The target is MoaD from Cytophaga, the small sulfur-carrying subunit of molybdopterin synthase. The nanobody's site on it combines hydrophobic strand residues with charged side chains and neighbouring loops.

Target sequence: MKVHVFAALKDVMPAALELNATDIRTIRELKETLLLTYPDAVTLLNACRFSSEKEILPLEKEITDYENIFVIPPSSGG

Starting nanobody: QVQLQESGGGLVQAGGSLRLSCAASGNISSIIVMGWYRQAPGKEREFVAAIFLNGVTDYADSVKGRFTISRDNAKNTVYLQMNSLKPEDTAVYYCASNFGTYWGQGTQVTVSS

A model of the two together, with the target as the first chain:
Amino acid sequence: MKVHVFAALKDVMPAALELNATDIRTIRELKETLLLTYPDAVTLLNACRFSSEKEILPLEKEITDYENIFVIPPSSGG
Amino acid sequence: QVQLQESGGGLVQAGGSLRLSCAASGNISSIIVMGWYRQAPGKEREFVAAIFLNGVTDYADSVKGRFTISRDNAKNTVYLQMNSLKPEDTAVYYCASNFGTYWGQGTQVTVSS
């Protein structure tokens, strides 16, 4: 599974990264993994939305079949 | 399911400006992000700019401060305002949606010195 980040997230984590999908079943588990891996990104990640190519994904969404997940940072104001 | 129509390309002298437009039609409710890529002869297609539904923008380093992406949600259209153009900006510019799921046909931008 490839995870892609944009805008301000690129300053605090890699713009693209490969993760092992067998350990990550939901968006919530993906988010928790990223929070542990990139402590400098925690404030931004907690405000991000997660998306496939087709839709914004809720935290409970099962993603074991997804090739790509896109992490969209919040709009400015922070 | 999404159709993208670019316009606004052309020939311009270095230091000049152009504004590209990309109108989206079809299943527009599925659009999460719209953006621009470009391809110069003999080079790989490269990212230029993107705008997300929440208004967040992202730019390639080579265009920051010179190019501005904007969106008119009522018209389902994104614009790329290109200022301070350089000969190295010469390329075919492609509109894309949803991270490259849908592409326009491309519009030529040529910057002469």

Residues are numbered sequentially along each chain, without an antibody numbering scheme. Every structure and outcome here is a computed prediction, not a laboratory measurement.

At the start, the binder's F52 (CDR2) and F99 (CDR3) share the target's F6, also touching its I72 and F70 respectively. Binder D58 pairs with target K10, while binder I32, N54, V56 and N98 meet the surrounding loops. Each design alters the baseline, the best design so far, and is compared with it. Swaps always refer to the binder.

The first design makes the CDR1 swap V33M, and the predicted effect is positive. Neither valine nor methionine keeps a lasting contact with the target, although binder Y59 gains a backbone hydrogen bond to target K10. The longer side chain may help indirectly, but the contacts don't show how. M33 joins the baseline.

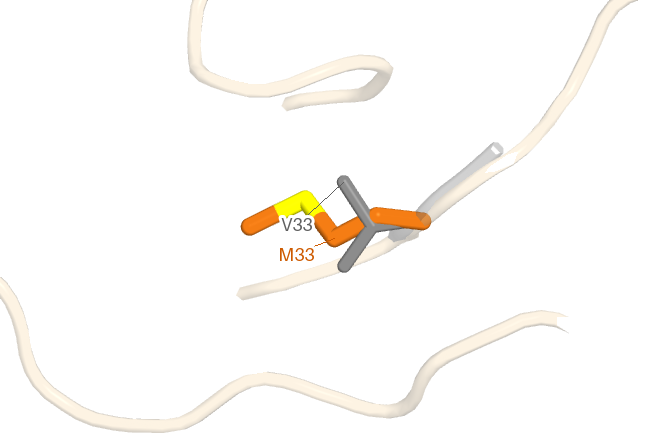
V33M, with the old side chain gray and the new one orange; target residues, blue in these close-ups, are too distant to appear here. Each close-up shows one of several predicted models, with close polar atoms joined by dashes; some don't hold up in repeat predictions, and the text doesn't count them.

With L53D in CDR2, the nanobody is predicted to bind more tightly. Leucine has no consistent partner, whereas aspartate forms a salt bridge with target R49. The gain probably comes from placing a negative charge within reach of that arginine, and D53 is kept.

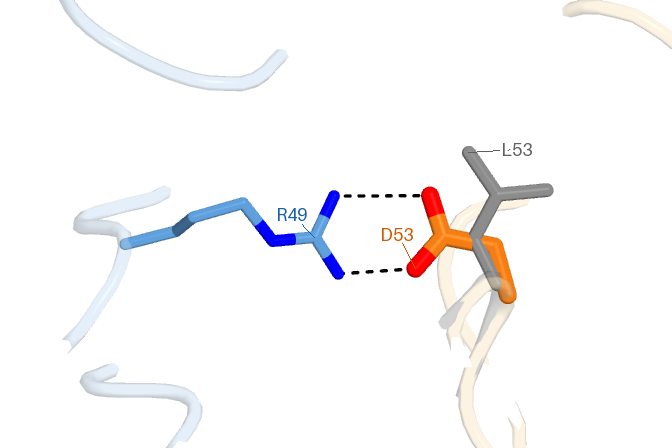
L53D with the target's R49.

I28V, in CDR1, leaves predicted binding about the same. Neither side chain engages the target, so removing one carbon has no contact to disturb. The baseline keeps I28.

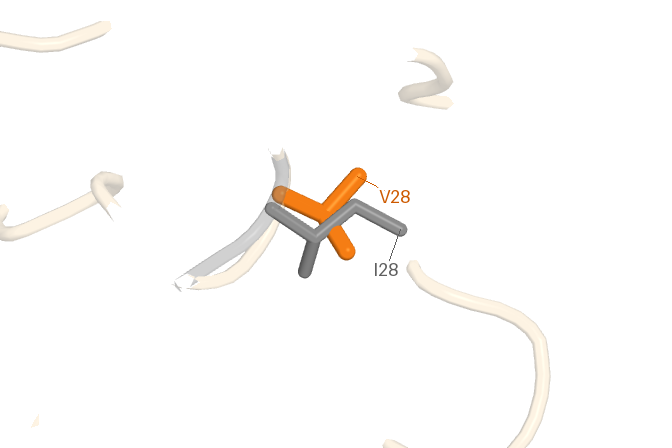
I28V, with no target residue near enough to draw.

Combining Y59Q in CDR2 with T101P in CDR3 has a negative predicted effect. Binder Y59 only grazes target K10 in this comparison, and glutamine makes a backbone hydrogen bond to it. Proline loses threonine's faint contact with target E53 and may constrain CDR3. Either swap could be responsible, and neither is kept.

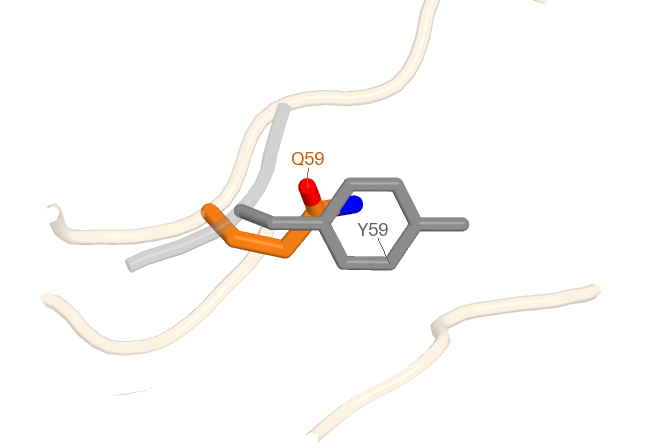
Y59Q, with no target residue in range.

The CDR3 swap F99Y is predicted to tighten binding. Tyrosine keeps phenylalanine's contacts with target F6 and F70, and adds packing against target E53 and a hydrogen bond to target S51. It seems to suit a spot where an aromatic patch meets a polar edge, offering a ring to one and a hydroxyl to the other. Y99 is carried forward.

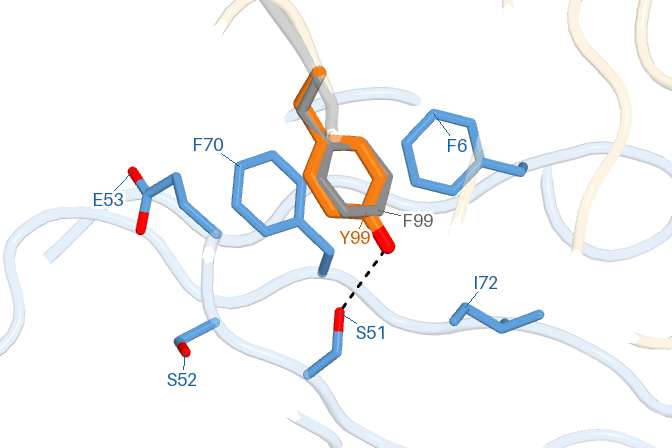
F99Y among target F6, S51, S52, E53, F70 and I72.

A design carrying D53N and Y99F is predicted to bind much more weakly. Neutral asparagine reduces the salt bridge with target R49 to a hydrogen bond. Phenylalanine gives up target S51 and E53, and binder I32 loses target I56. The preceding design suggests that losing the hydroxyl matters, but the charge's share cannot be separated here. The baseline stands.

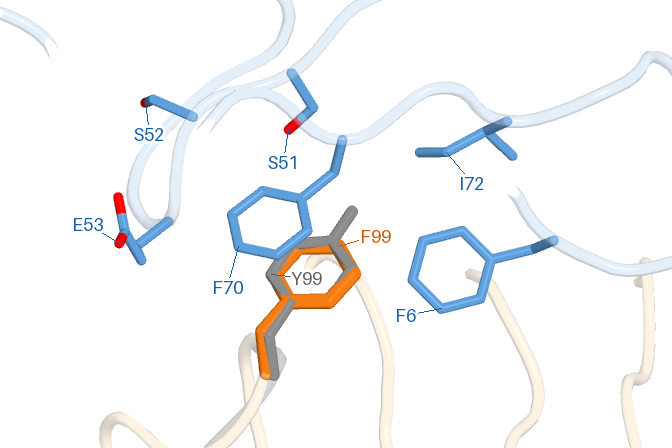
Y99F beside target F6, S51, S52, E53, F70 and I72.

For M34V in CDR1 together with T101R in CDR3, the predicted effect is positive. Position 34 has no regular target contact before or after. Where threonine only brushed target E53, arginine lies against both E53 and K54, and binder N98 also gains packing against that glutamate. Arginine's reach may outweigh having a like charge near the lysine, though neither swap is tested alone. Both enter the baseline.

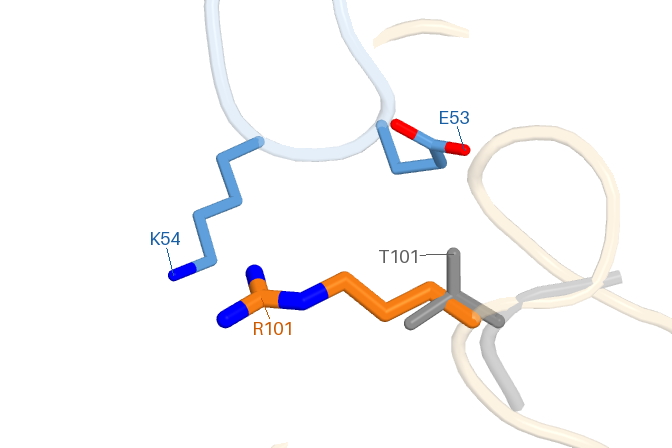
T101R with the target's E53 and K54.

Pairing F52V with D53E in CDR2 has a strongly negative predicted effect. Valine still touches target I72 but no longer reaches target F6. The new glutamate preserves the salt bridge to target R49, while binder I32 shifts from target I56 to K54. Losing the ring is a plausible cause, although the longer acid may contribute. Both swaps are dropped.

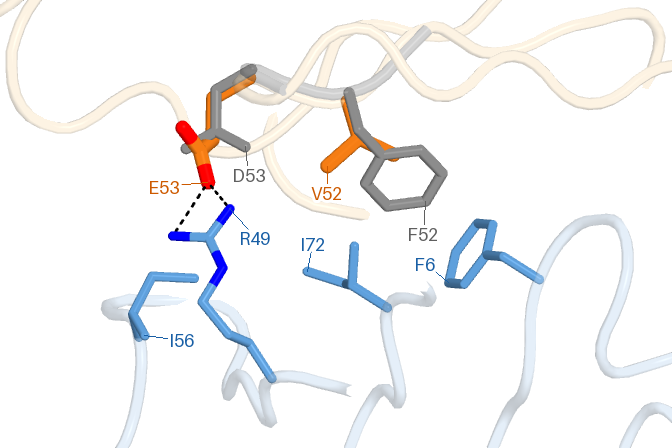
F52V and D53E with target F6, R49, I56 and I72.

I32L, in CDR1, is predicted to bind more weakly. Leucine touches target E55 and I56 just as isoleucine does, and binder N54 gains contact with target R49. However, binder N98 and Y99 both lose their packing against target E53. Moving the side chain's branch point may subtly alter how the loops sit, so the same partners need not mean the same fit. I32 stays.

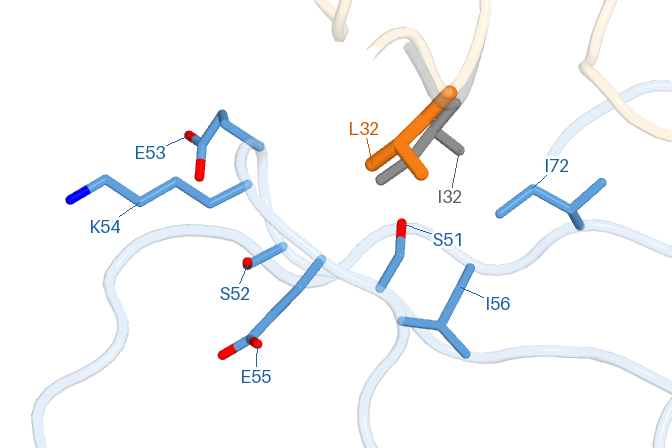
I32L beside the target's S51 to I56 stretch and I72.

S30I, also in CDR1, makes little predicted difference. Serine and isoleucine each only skim target K54, so the added hydrophobic bulk apparently finds little to cover. Binder N98 loses its packing against target E53 without evident cost. The baseline is unchanged.

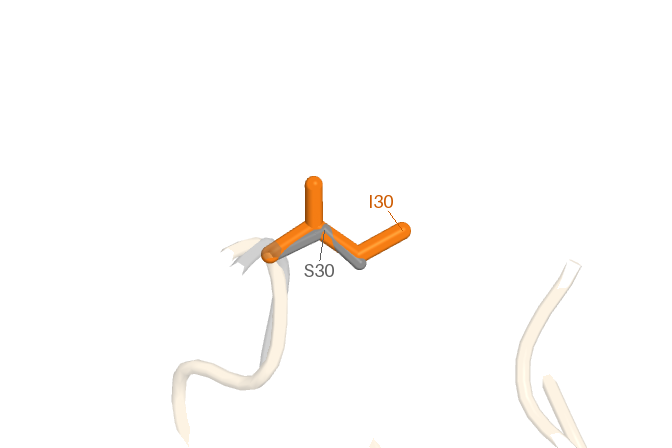
S30I, with no target residue close enough to show.

The predicted effect of T57S in CDR2 is neutral. Both residues make only glancing contact with target A7, which suggests that threonine's methyl group adds little. T57 remains.

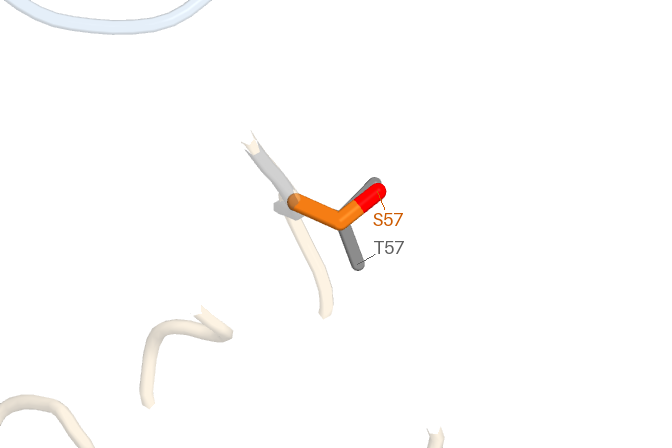
T57S, with no target residue within drawing distance.

With the CDR2 swap D58S, predicted binding is far weaker. Aspartate rests against target F6 and A7, hydrogen-bonds to the A7 backbone and forms a salt bridge with target K10. The serine variant cannot be placed reliably on the target, so its contacts are unknown. A shorter, neutral side chain presumably cannot serve both backbone and lysine. D58 is retained.

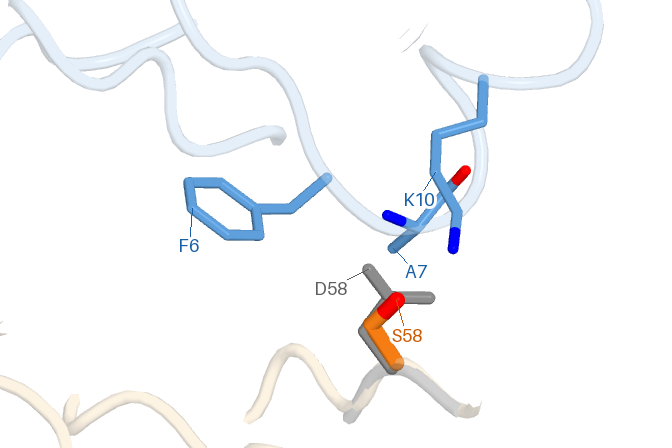
D58S laid onto the earlier design's pose, with target F6, A7 and K10.

F52R has a large negative predicted effect. Phenylalanine covers target F6 and I72, whereas the arginine variant yields no trustworthy binding arrangement. A flexible, charged side chain is probably a poor partner for this hydrophobic patch, especially with target R49 nearby. The baseline keeps F52.

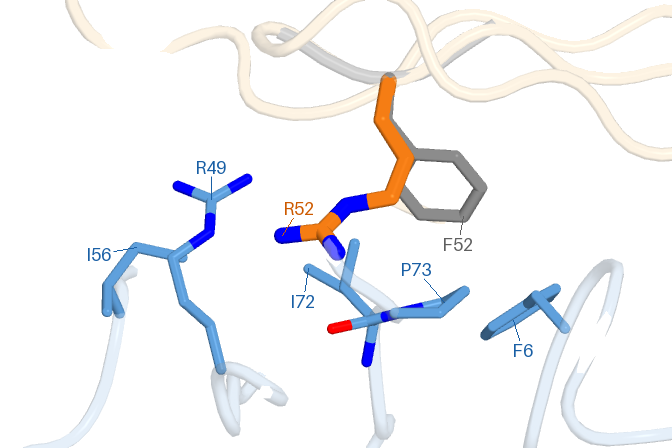
F52R overlaid on the earlier design's pose, with target F6, R49, I56, I72 and P73.

Introducing N54P into CDR2 is predicted to weaken binding sharply. Asparagine's hydrogen bond to the backbone of target P73 disappears, and proline only brushes target R49 and S75. Binder D53 trades its salt bridge with R49 for a backbone hydrogen bond, and contacts also shift at binder I32, N98 and Y99. Proline's restricted backbone may be reshaping the loop. The swap is discarded.

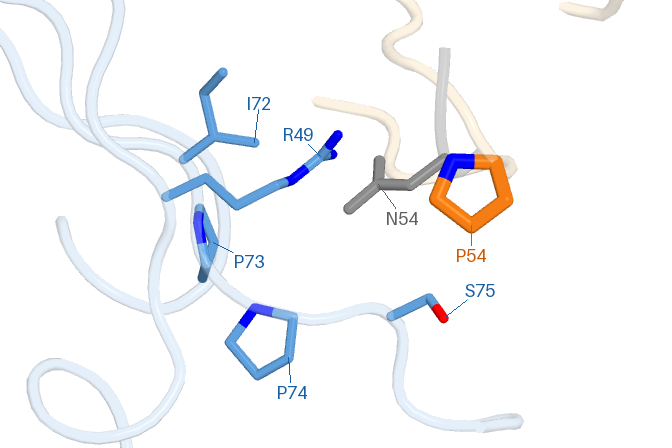
N54P with target R49, I72, P73, P74 and S75.

The Y99D design is predicted to bind much more weakly. Tyrosine's contacts with target F6, S51, E53 and F70 shrink to a faint touch on F70. Binder M33 now meets F6, but binder N98 loses its hydrogen bond to target E53, and R101 loses its packing there. A small acid probably cannot cover the aromatic patch and may be repelled by that glutamate. Y99 stays.

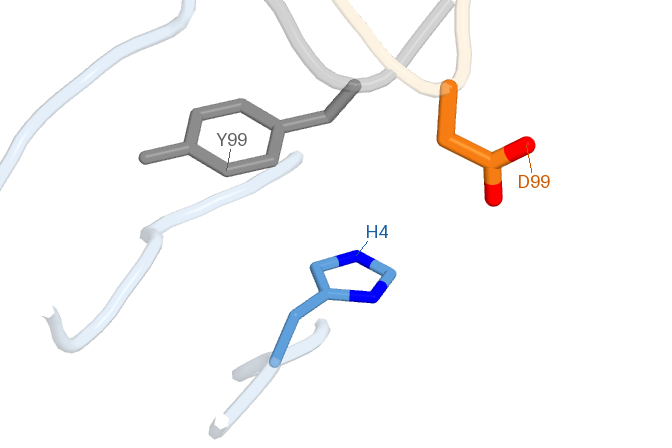
Y99D, with the old binder laid onto the new pose and target H4 drawn.

For N54D, predicted binding is essentially unchanged. Aspartate exchanges the hydrogen bond to target P73 for packing and a salt bridge with target R49. Meanwhile binder I32 loses target I56, and binder V56 loses P73. Gains and losses may cancel, and the original hydrogen bond appears replaceable. The baseline keeps N54.

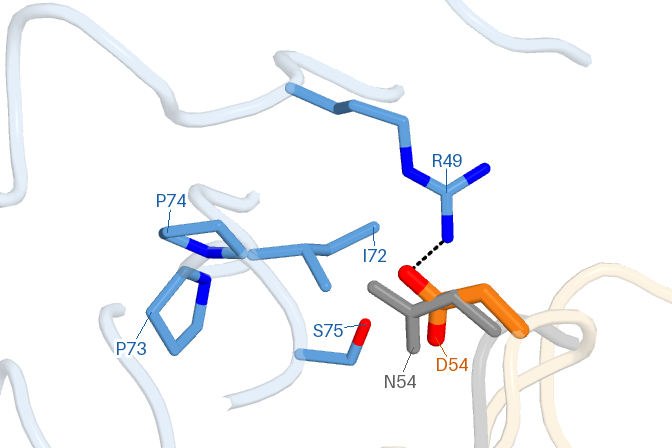
N54D alongside target R49, I72, P73, P74 and S75.

Together, F52Y in CDR2 and N98V in CDR3 have a strongly negative predicted effect. In the baseline, binder F52 meets target F6 and I72, and binder N98 rests against target E53 and hydrogen-bonds to its backbone. The variant has no dependable placement. Tyrosine's hydroxyl might crowd the patch, and valine's side chain cannot hydrogen-bond, but the two effects cannot be separated. Neither swap is adopted.

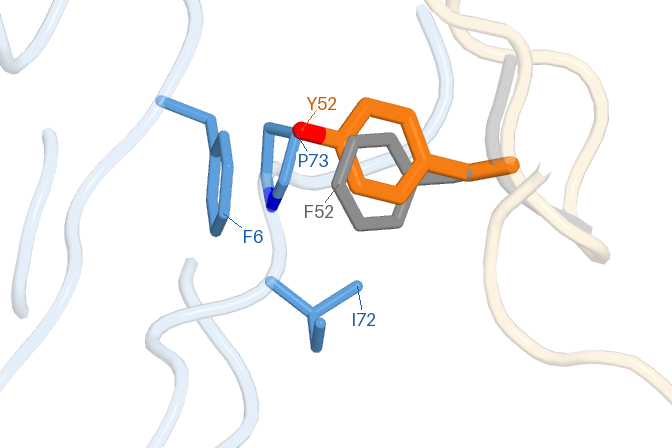
F52Y with target F6, I72 and P73.

With I32V in CDR1 and N54G in CDR2, the design is predicted to bind far more weakly. The shorter valine keeps target E55 but loses I56. Glycine forfeits the hydrogen bond to target P73 and only grazes R49 and S75, while binder R101 loses its packing against target E53. Both swaps remove side-chain atoms from the interface, and either could explain the drop. The baseline holds.

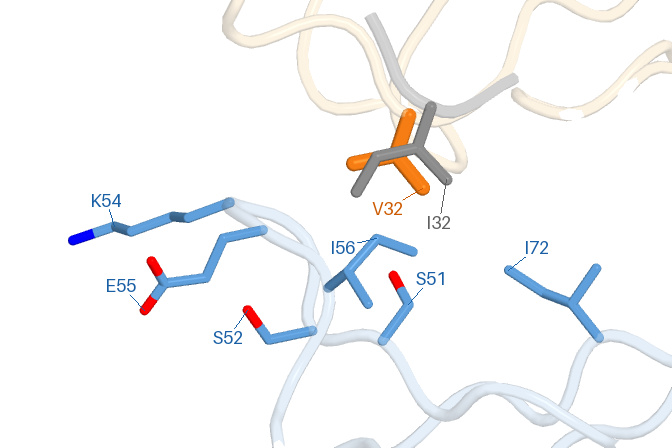
I32V with target S51, S52, K54, E55, I56 and I72.

The best design overall carries V33M, M34V, L53D, F99Y and T101R. It is predicted to bind much more tightly than the starting nanobody, with a confidently modelled interface.

Final nanobody: QVQLQESGGGLVQAGGSLRLSCAASGNISSIIMVGWYRQAPGKEREFVAAIFDNGVTDYADSVKGRFTISRDNAKNTVYLQMNSLKPEDTAVYYCASNYGRYWGQGTQVTVSS

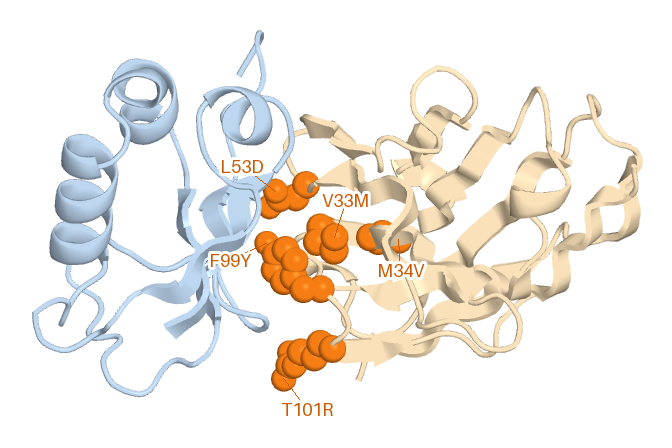
The final complex, with the target pale blue, the binder pale orange and side chains that differ from the start as orange spheres.

For this target, the predictions favor aromatic cover over its F6, F70 and I72: phenylalanine at binder position 52, and tyrosine at 99, where the hydroxyl reaches target S51. They favor aspartates at binder positions 53 and 58, facing target R49 and K10. Around this core, they support isoleucine at binder position 32 against target E55 and I56, and a short polar residue, asparagine or aspartate, at 54. Binder M33 helps for unclear reasons, and R101 is supported only in company with V34. Binder V56 and N98 make contacts worth noting but are never varied alone.

The predictions argue against replacing the binder's F52 with arginine or Y99 with aspartate, trimming its D58 to serine, or placing proline at its position 54 or leucine at 32. The swaps tried at the peripheral binder positions 28, 30 and 57 offer little either way.